Researcher: How can a small protein cover a largely helical surface where oily side chains sit beside charged and polar ones? That is the problem posed by this bacterial PadR family transcriptional regulator.

Target: MIRDFFLGFIRIHVLHHAAEHPVYGLSLIEELRRHGYALSPGTLYPILHGLAEAGYLRLEKRVVGGRVRKYYTSTARGRRALAAARTQITELVREVLGPPPQPSSPPLPSRPASRGVRGRRYRRGATRR

Starting binder, 85 residues: GPEEEEETIFFFAAMLYLFAKLIAKLLKEALEKGDEEKIEEYRRAFKQATNQYNYYAKKAKSPENKSLLKIIKEELEEIEALLNQ

Folding the sequences together gives this model.
Amino acid sequence: MIRDFFLGFIRIHVLHHAAEHPVYGLSLIEELRRHGYALSPGTLYPILHGLAEAGYLRLEKRVVGGRVRKYYTSTARGRRALAAARTQITELVREVLGPPPQPSSPPLPSRPASRGVRGRRYRRGATRR
Amino acid sequence: GPEEEEETIFFFAAMLYLFAKLIAKLLKEALEKGDEEKIEEYRRAFKQATNQYNYYAKKAKSPENKSLLKIIKEELEEIEALLNQ
Repeated sequence: MIRDFFLGFIRIHVLHHAAEHPVYGLSLIEELRRHGYALSPGTLYPILHGLAEAGYLRLEKRVVGGRVRKYYTSTARGRRALAAARTQITELVREVLGPPPQPSSPPLPSRPASRGVRGRRYRRGATRR
Repeated sequence: GPEEEEETIFFFAAMLYLFAKLIAKLLKEALEKGDEEKIEEYRRAFKQATNQYNYYAKKAKSPENKSLLKIIKEELEEIEALLNQ
């Protein structure tokens, strides 16, 4: 169970980086190591391959100096999946925690923070500066 | 842009928060059962998740996000203290 959630988190990291620029397996290992994740190539490459087979990444091969170089770029499906996951996770956490406290504002008894309200409260009789 | 970077930072921190809470639940169950192998594994995983949470939380710039991320950090610290008793 924990490993499956960890691998899911790694997939999201891969999609994020591939959406910013083309990525290589070794560059992802180094990037993840800088974030405290020590992944082996034996763990990362199956993840990259699986994401490409599912249509979230595109594998591109290029012959450079007589050697094949592989890199991955995001697809439109991959970018949409990342955006949807970002929205869903962020909204879930904010709903669990509620709106941030605002010490200089009145309480928010009638304002659902995540319901698409104008994002600004109106103030009847707010004449103080 | 900067607002997309801010949302991405909060998104990664949010994922790590939920992941850390799952690990904490499993660690509590392992402690109740005295499963020493799982206790050791889950303590390491919890610490790794909270360290990664702190990495992303420090990068947030929005006052609203910083406030939420501070609440989360305090909750994770309380959980860690409780589970280390």

Modeller: It has to bury the oily groups without stranding the polar ones. All structures and changes in binding here are predicted, not measured.

Researcher: Take F12M/L26I, in the binder's first helix. Is it an improvement or a regression?

Modeller: The starting binder has no reliable placement, so neither old residue has known partners. The prediction is a regression, with the placement still uncertain. Losing a ring or branching a side chain near the backbone could each be responsible.

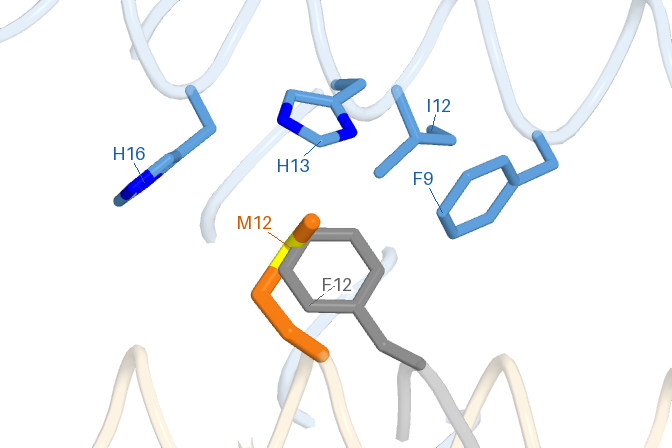
F12M near target F9, I12, H13 and H16, with the old side chain gray, the new one orange and target residues blue. Throughout, dashed lines are the polar contacts of just the one model drawn; the text follows the consensus of the predictions, so the two can differ.

Researcher: Is binding gained or reduced with L18M, at another first-helix position without known contacts?

Modeller: Reduced, in the prediction. Methionine is similarly oily but more flexible, though without a trustworthy complex I cannot tie that to the result.

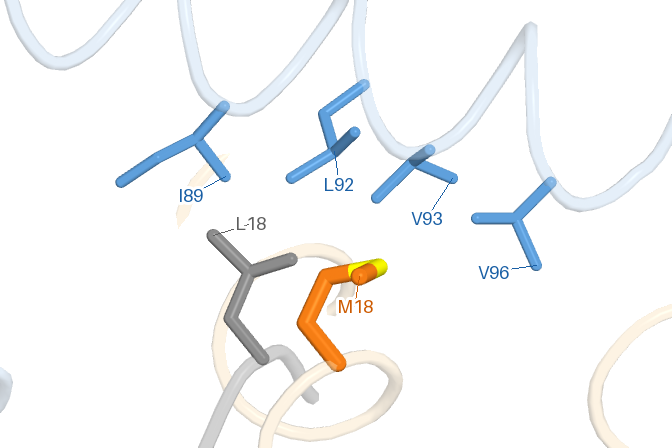
L18M with target I89, L92, V93 and V96.

Researcher: What does M15V/F19M, in the same helix, do to complex formation?

Modeller: Neither old residue has established partners, and complex formation is predicted to be disfavoured. The docking stays unresolved. Both side chains shrink, perhaps leaving less surface to bury.

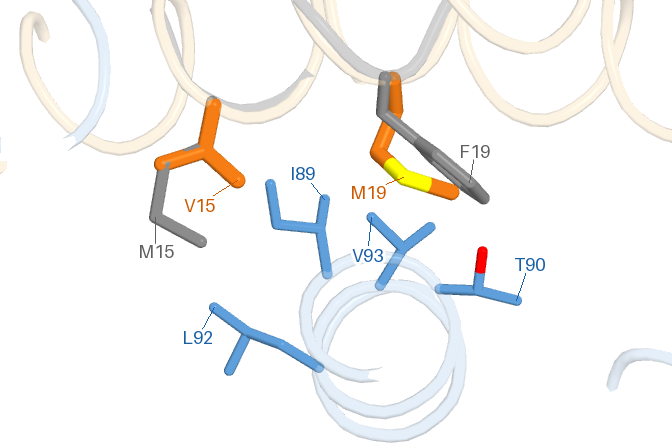
M15V/F19M with target I89, T90, L92 and V93, the old binder laid onto the new pose.

Researcher: Characterise L18A/E64D, which shortens side chains in the first and third helices, both without known partners.

Modeller: Predicted binding is impaired, and no clear pose emerges. Both replacements of L18 have fared worse, which may point to a preference for leucine, but E64D clouds this comparison.

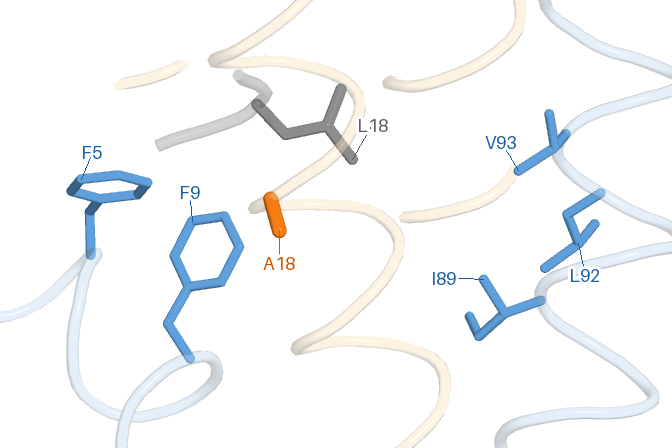
L18A with target F5, F9, I89, L92 and V93.

Researcher: With F11V/A14G, again at unplaced first-helix residues, does the binder hold on any differently?

Modeller: Not really; the modelled hold is about the same. Contacts do become discernible: V11 rests against target R86 and I89, and G14 grazes target V93. They bring no clear advantage, so the starting sequence remains the working design.

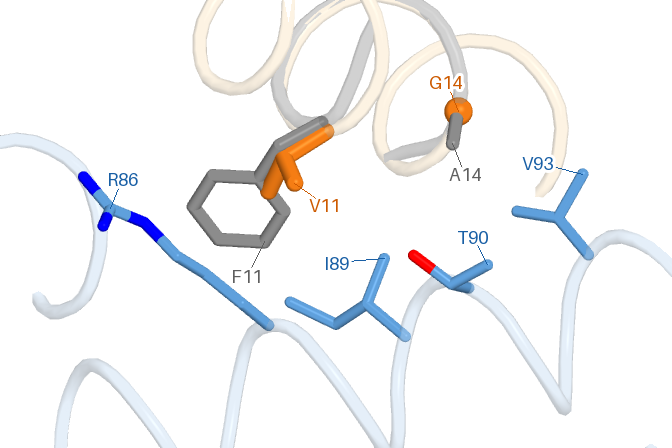
F11V/A14G with target R86, I89, T90 and V93, the old binder laid onto the new pose.

Researcher: Does F11Y/M15L gain or lose affinity? Those positions still have no assigned contacts in the working design.

Modeller: It loses predicted affinity and has no dependable pose. Burying tyrosine's hydroxyl could be costly, or leucine could fit less well than methionine; the pair cannot separate these possibilities.

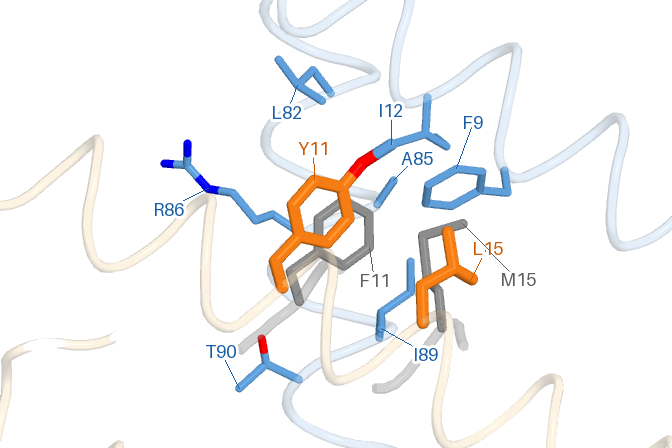
F11Y/M15L with target F9, I12, L82, A85, R86, I89 and T90.

Researcher: L22 is another first-helix residue without known partners. Is L22K an improvement or a regression?

Modeller: A predicted improvement, and it becomes the working design. The binder now has a discernible position, with K22 against target F5. Lysine's carbon chain can cover a ring while its charged tip stays in water, which may suit the edge of an oily patch.

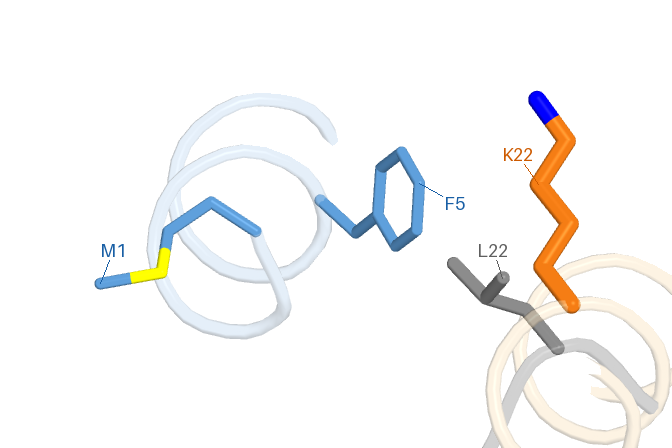
L22K with target M1 and F5.

Researcher: In that design, first-helix L16 lies against target F9. Is binding gained or reduced with L16F?

Modeller: Computed binding is reduced, and the pose becomes uncertain again. The larger, rigid ring may not fit where leucine does.

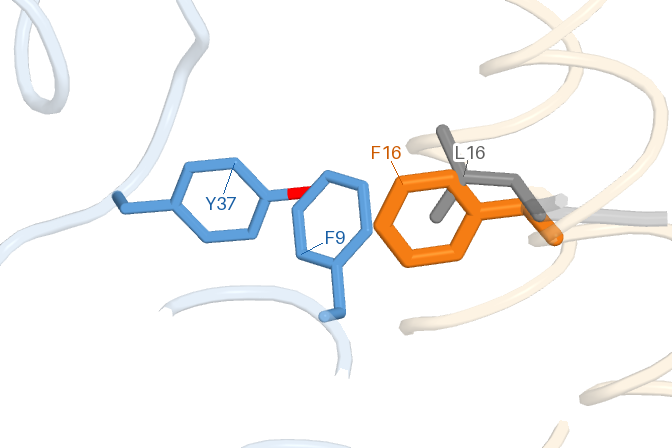
L16F with target F9 and Y37.

Researcher: I72, in the third helix, touches target L97. How does I72R affect complex formation?

Modeller: It is predicted to be strongly disfavoured, with no reliable pose left. A long, charged side chain probably disrupts nonpolar packing, either against the target or within the binder.

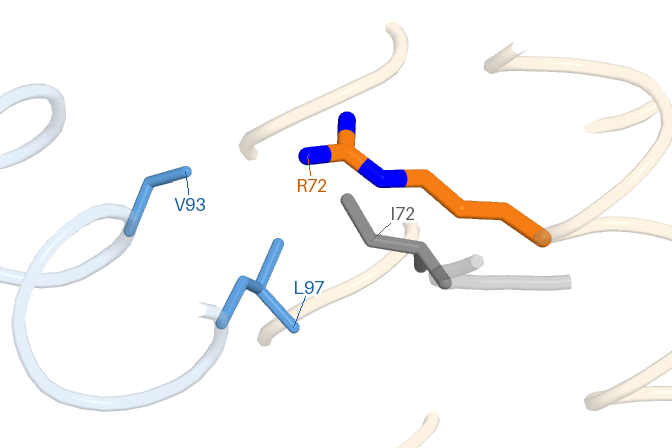
I72R with target V93 and L97.

Researcher: Characterise K21E. That first-helix lysine only brushes target V96.

Modeller: Modelled binding is impaired, and the placement becomes doubtful. So light a contact does not explain this. The charge reversal might matter, as the target is rich in arginine, but that would more readily favour glutamate, so the cause stays open.

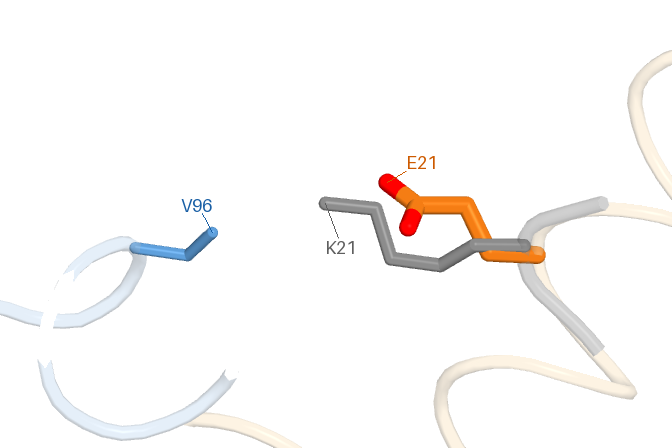
K21E with target V96.

Researcher: K58 in the second helix and S67 in the third make no lasting contact with the target. Does K58R/S67R change the hold?

Modeller: Yes, it is predicted to hold on better, and both mutations join the working design. Neither arginine has a steady target partner at this stage, so the contacts offer no explanation, and neither can be credited alone.

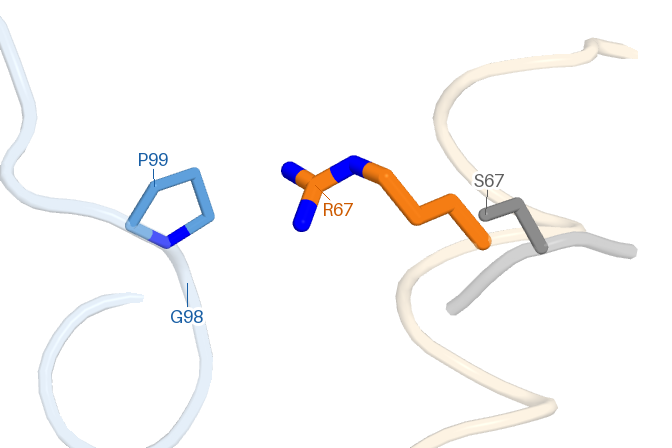
S67R with target G98 and P99.

Researcher: Third-helix L68 sits against target L97. Does L68T gain or lose affinity?

Modeller: It loses a great deal of predicted affinity. T68 only skims target L97, and binder F11 loses touch with target T90. Short, polar threonine probably cannot supply leucine's oily contact, and the effect seems to spread to the first helix.

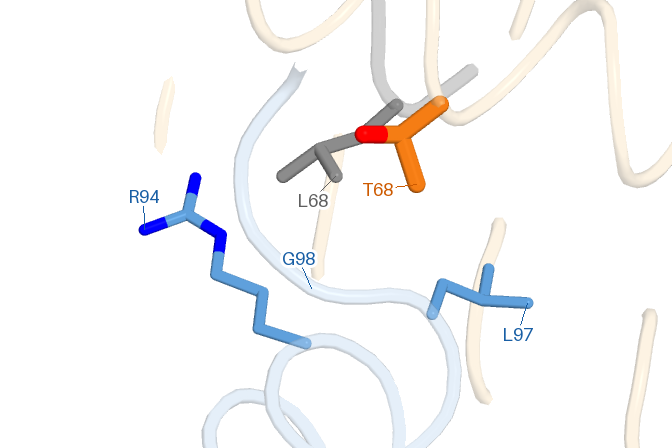
L68T with target R94, L97 and G98.

Researcher: Back to I72, still against target L97. Is I72L an improvement or a regression?

Modeller: A predicted regression. L72 reaches target V93 as well as L97, and binder I71 also meets L97, but binder F11 loses target T90. Extra contacts need not mean a better fit. With both arginine and leucine faring worse, isoleucine's particular shape may matter.

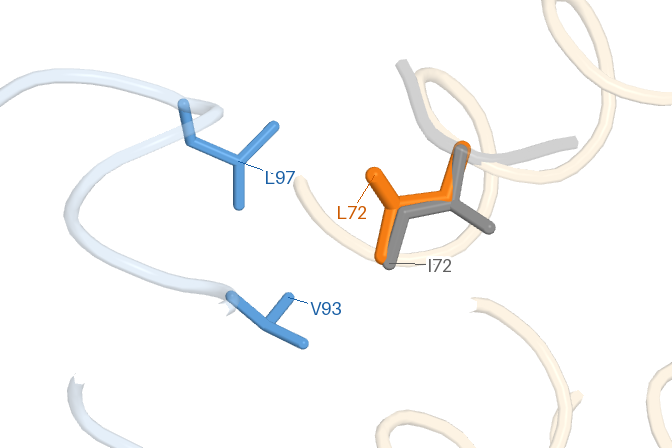
I72L with target V93 and L97.

Researcher: Y56, in the second helix, hydrogen bonds to target H13 and H35 and leans on H35. Is binding gained or reduced with Y56G?

Modeller: Gained, by a large predicted margin, and the mutation is carried forward. G56 has no steady target contact. However, binder F12 now packs against target H35, binder F10 meets target L97, and binder T8 hydrogen bonds to target R86. Binder L16 and I72 give up their contacts with target F9 and L97. I infer that the tyrosine, despite its hydrogen bonds, obstructs a better seating of the first helix.

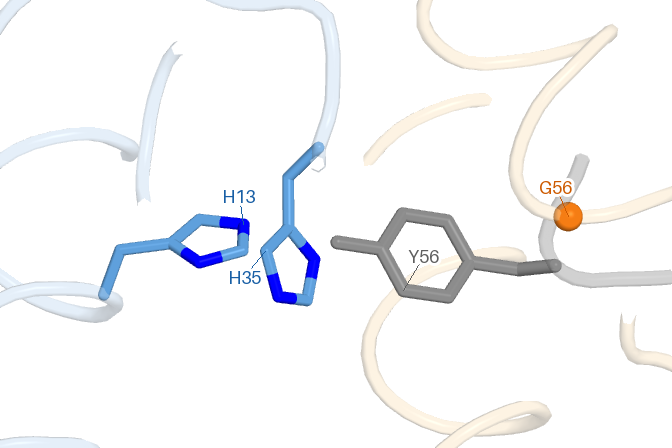
Y56G with target H13 and H35.

Researcher: Second-helix K59 has no persistent target partner. What does K59E do to complex formation?

Modeller: It is predicted to leave complex formation essentially unaffected. E59 also makes no steady contact, which probably explains why either charge serves. The working design keeps lysine.

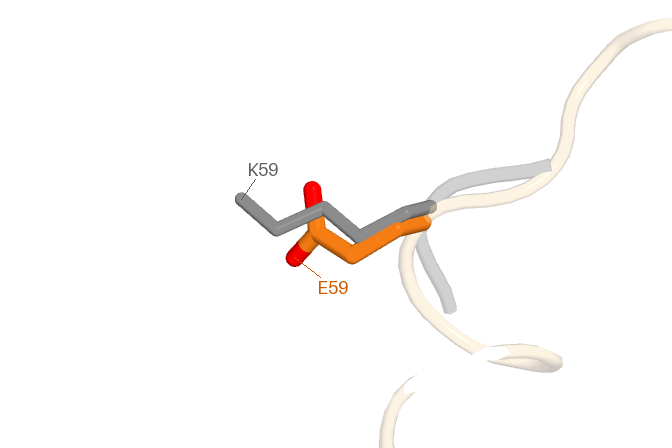
K59E, with no target residue close enough to be drawn.

Researcher: Characterise F11I/I23V, in the first helix. F11 now nestles among target I12, L82, A85, R86, I89 and T90, while I23 touches target I2.

Modeller: Predicted binding is severely impaired. I11 retains only target R86, while V23 still reaches target I2. The binder's E7 salt bridge to R94, T8 hydrogen bond to R86 and F10 contact with L97 disappear. Instead, binder T8 meets target H16 and binder I71 meets target L97.

Losing the ring from its pocket is a plausible cause, though I23V may contribute. F11V/A14G is neutral earlier, but in a binder with no settled pose, so the ring's value may depend on this seating.

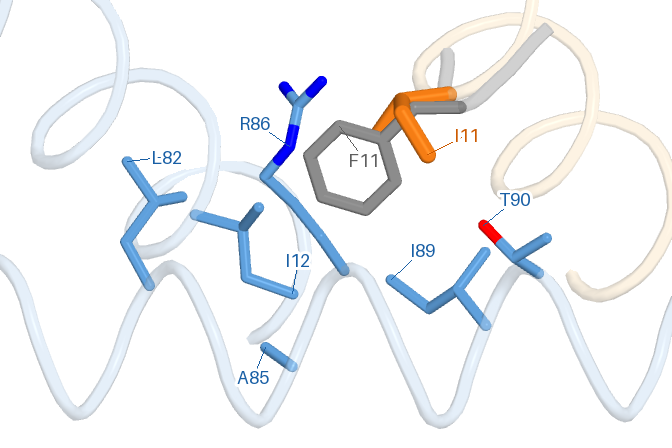
F11I with target I12, L82, A85, R86, I89 and T90.

Researcher: F46, in the second helix, has no regular target contact. Does F46Y change the hold?

Modeller: Not really; the computed hold is much as before. Y46 has no steady target partner either, so the added hydroxyl seems to matter little. The working design keeps phenylalanine.

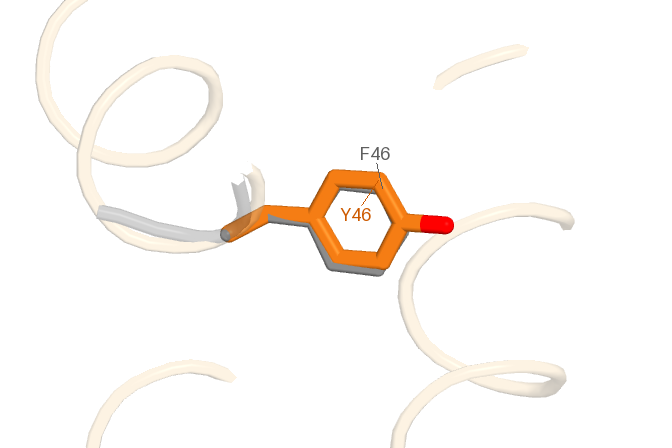
F46Y, with no target residue close enough to be drawn.

Researcher: Which design is best overall?

Modeller: The one from the Y56G round, carrying L22K/Y56G/K58R/S67R. It has a confidently modelled interface and far better predicted binding than the start.

Final binder: GPEEEEETIFFFAAMLYLFAKKIAKLLKEALEKGDEEKIEEYRRAFKQATNQYNYGARKAKSPENKRLLKIIKEELEEIEALLNQ

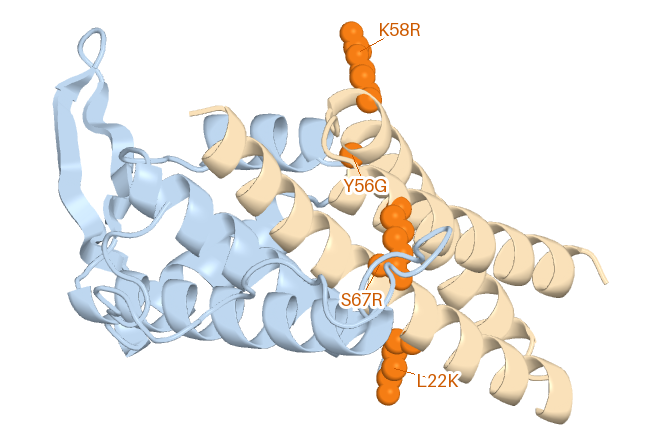
The whole final complex, with the target pale blue, the binder pale orange and side chains that differ from the start as orange spheres.

Researcher: So what does this target want from a binder?

Modeller: The predictions favour a broad nonpolar face on the first helix. Binder F11 fills the pocket around target I12, L82 and I89, while F12 lies against target H13, H16 and H35. Binder M15, L18 and F19 together cover target F5, F6, F9, I89 and L92. Binder F10, A14, Y17 and third-helix L68 line the stretch from target T90 to L97. Near target I2 and F5, lysine is preferred to leucine at binder position 22.

Polar groups complete the modelled interface. Binder E7 and E64 form salt bridges with target R94, and binder T8 hydrogen bonds to target R86. Binder Q48 and Q52 hydrogen bond to the target's A38 backbone and Y37, respectively, and binder R67 now reaches the backbone of target L97 and G98. These roles come mostly from the structure rather than from isolated mutations.

The predictions also favour leaving room at binder position 56, where glycine far outperforms tyrosine, while positions 46 and 59 tolerate the changes tried. They argue against shrinking the first helix's oily face, enlarging L16, reversing K21's charge, replacing I72, or putting a short polar residue in place of L68.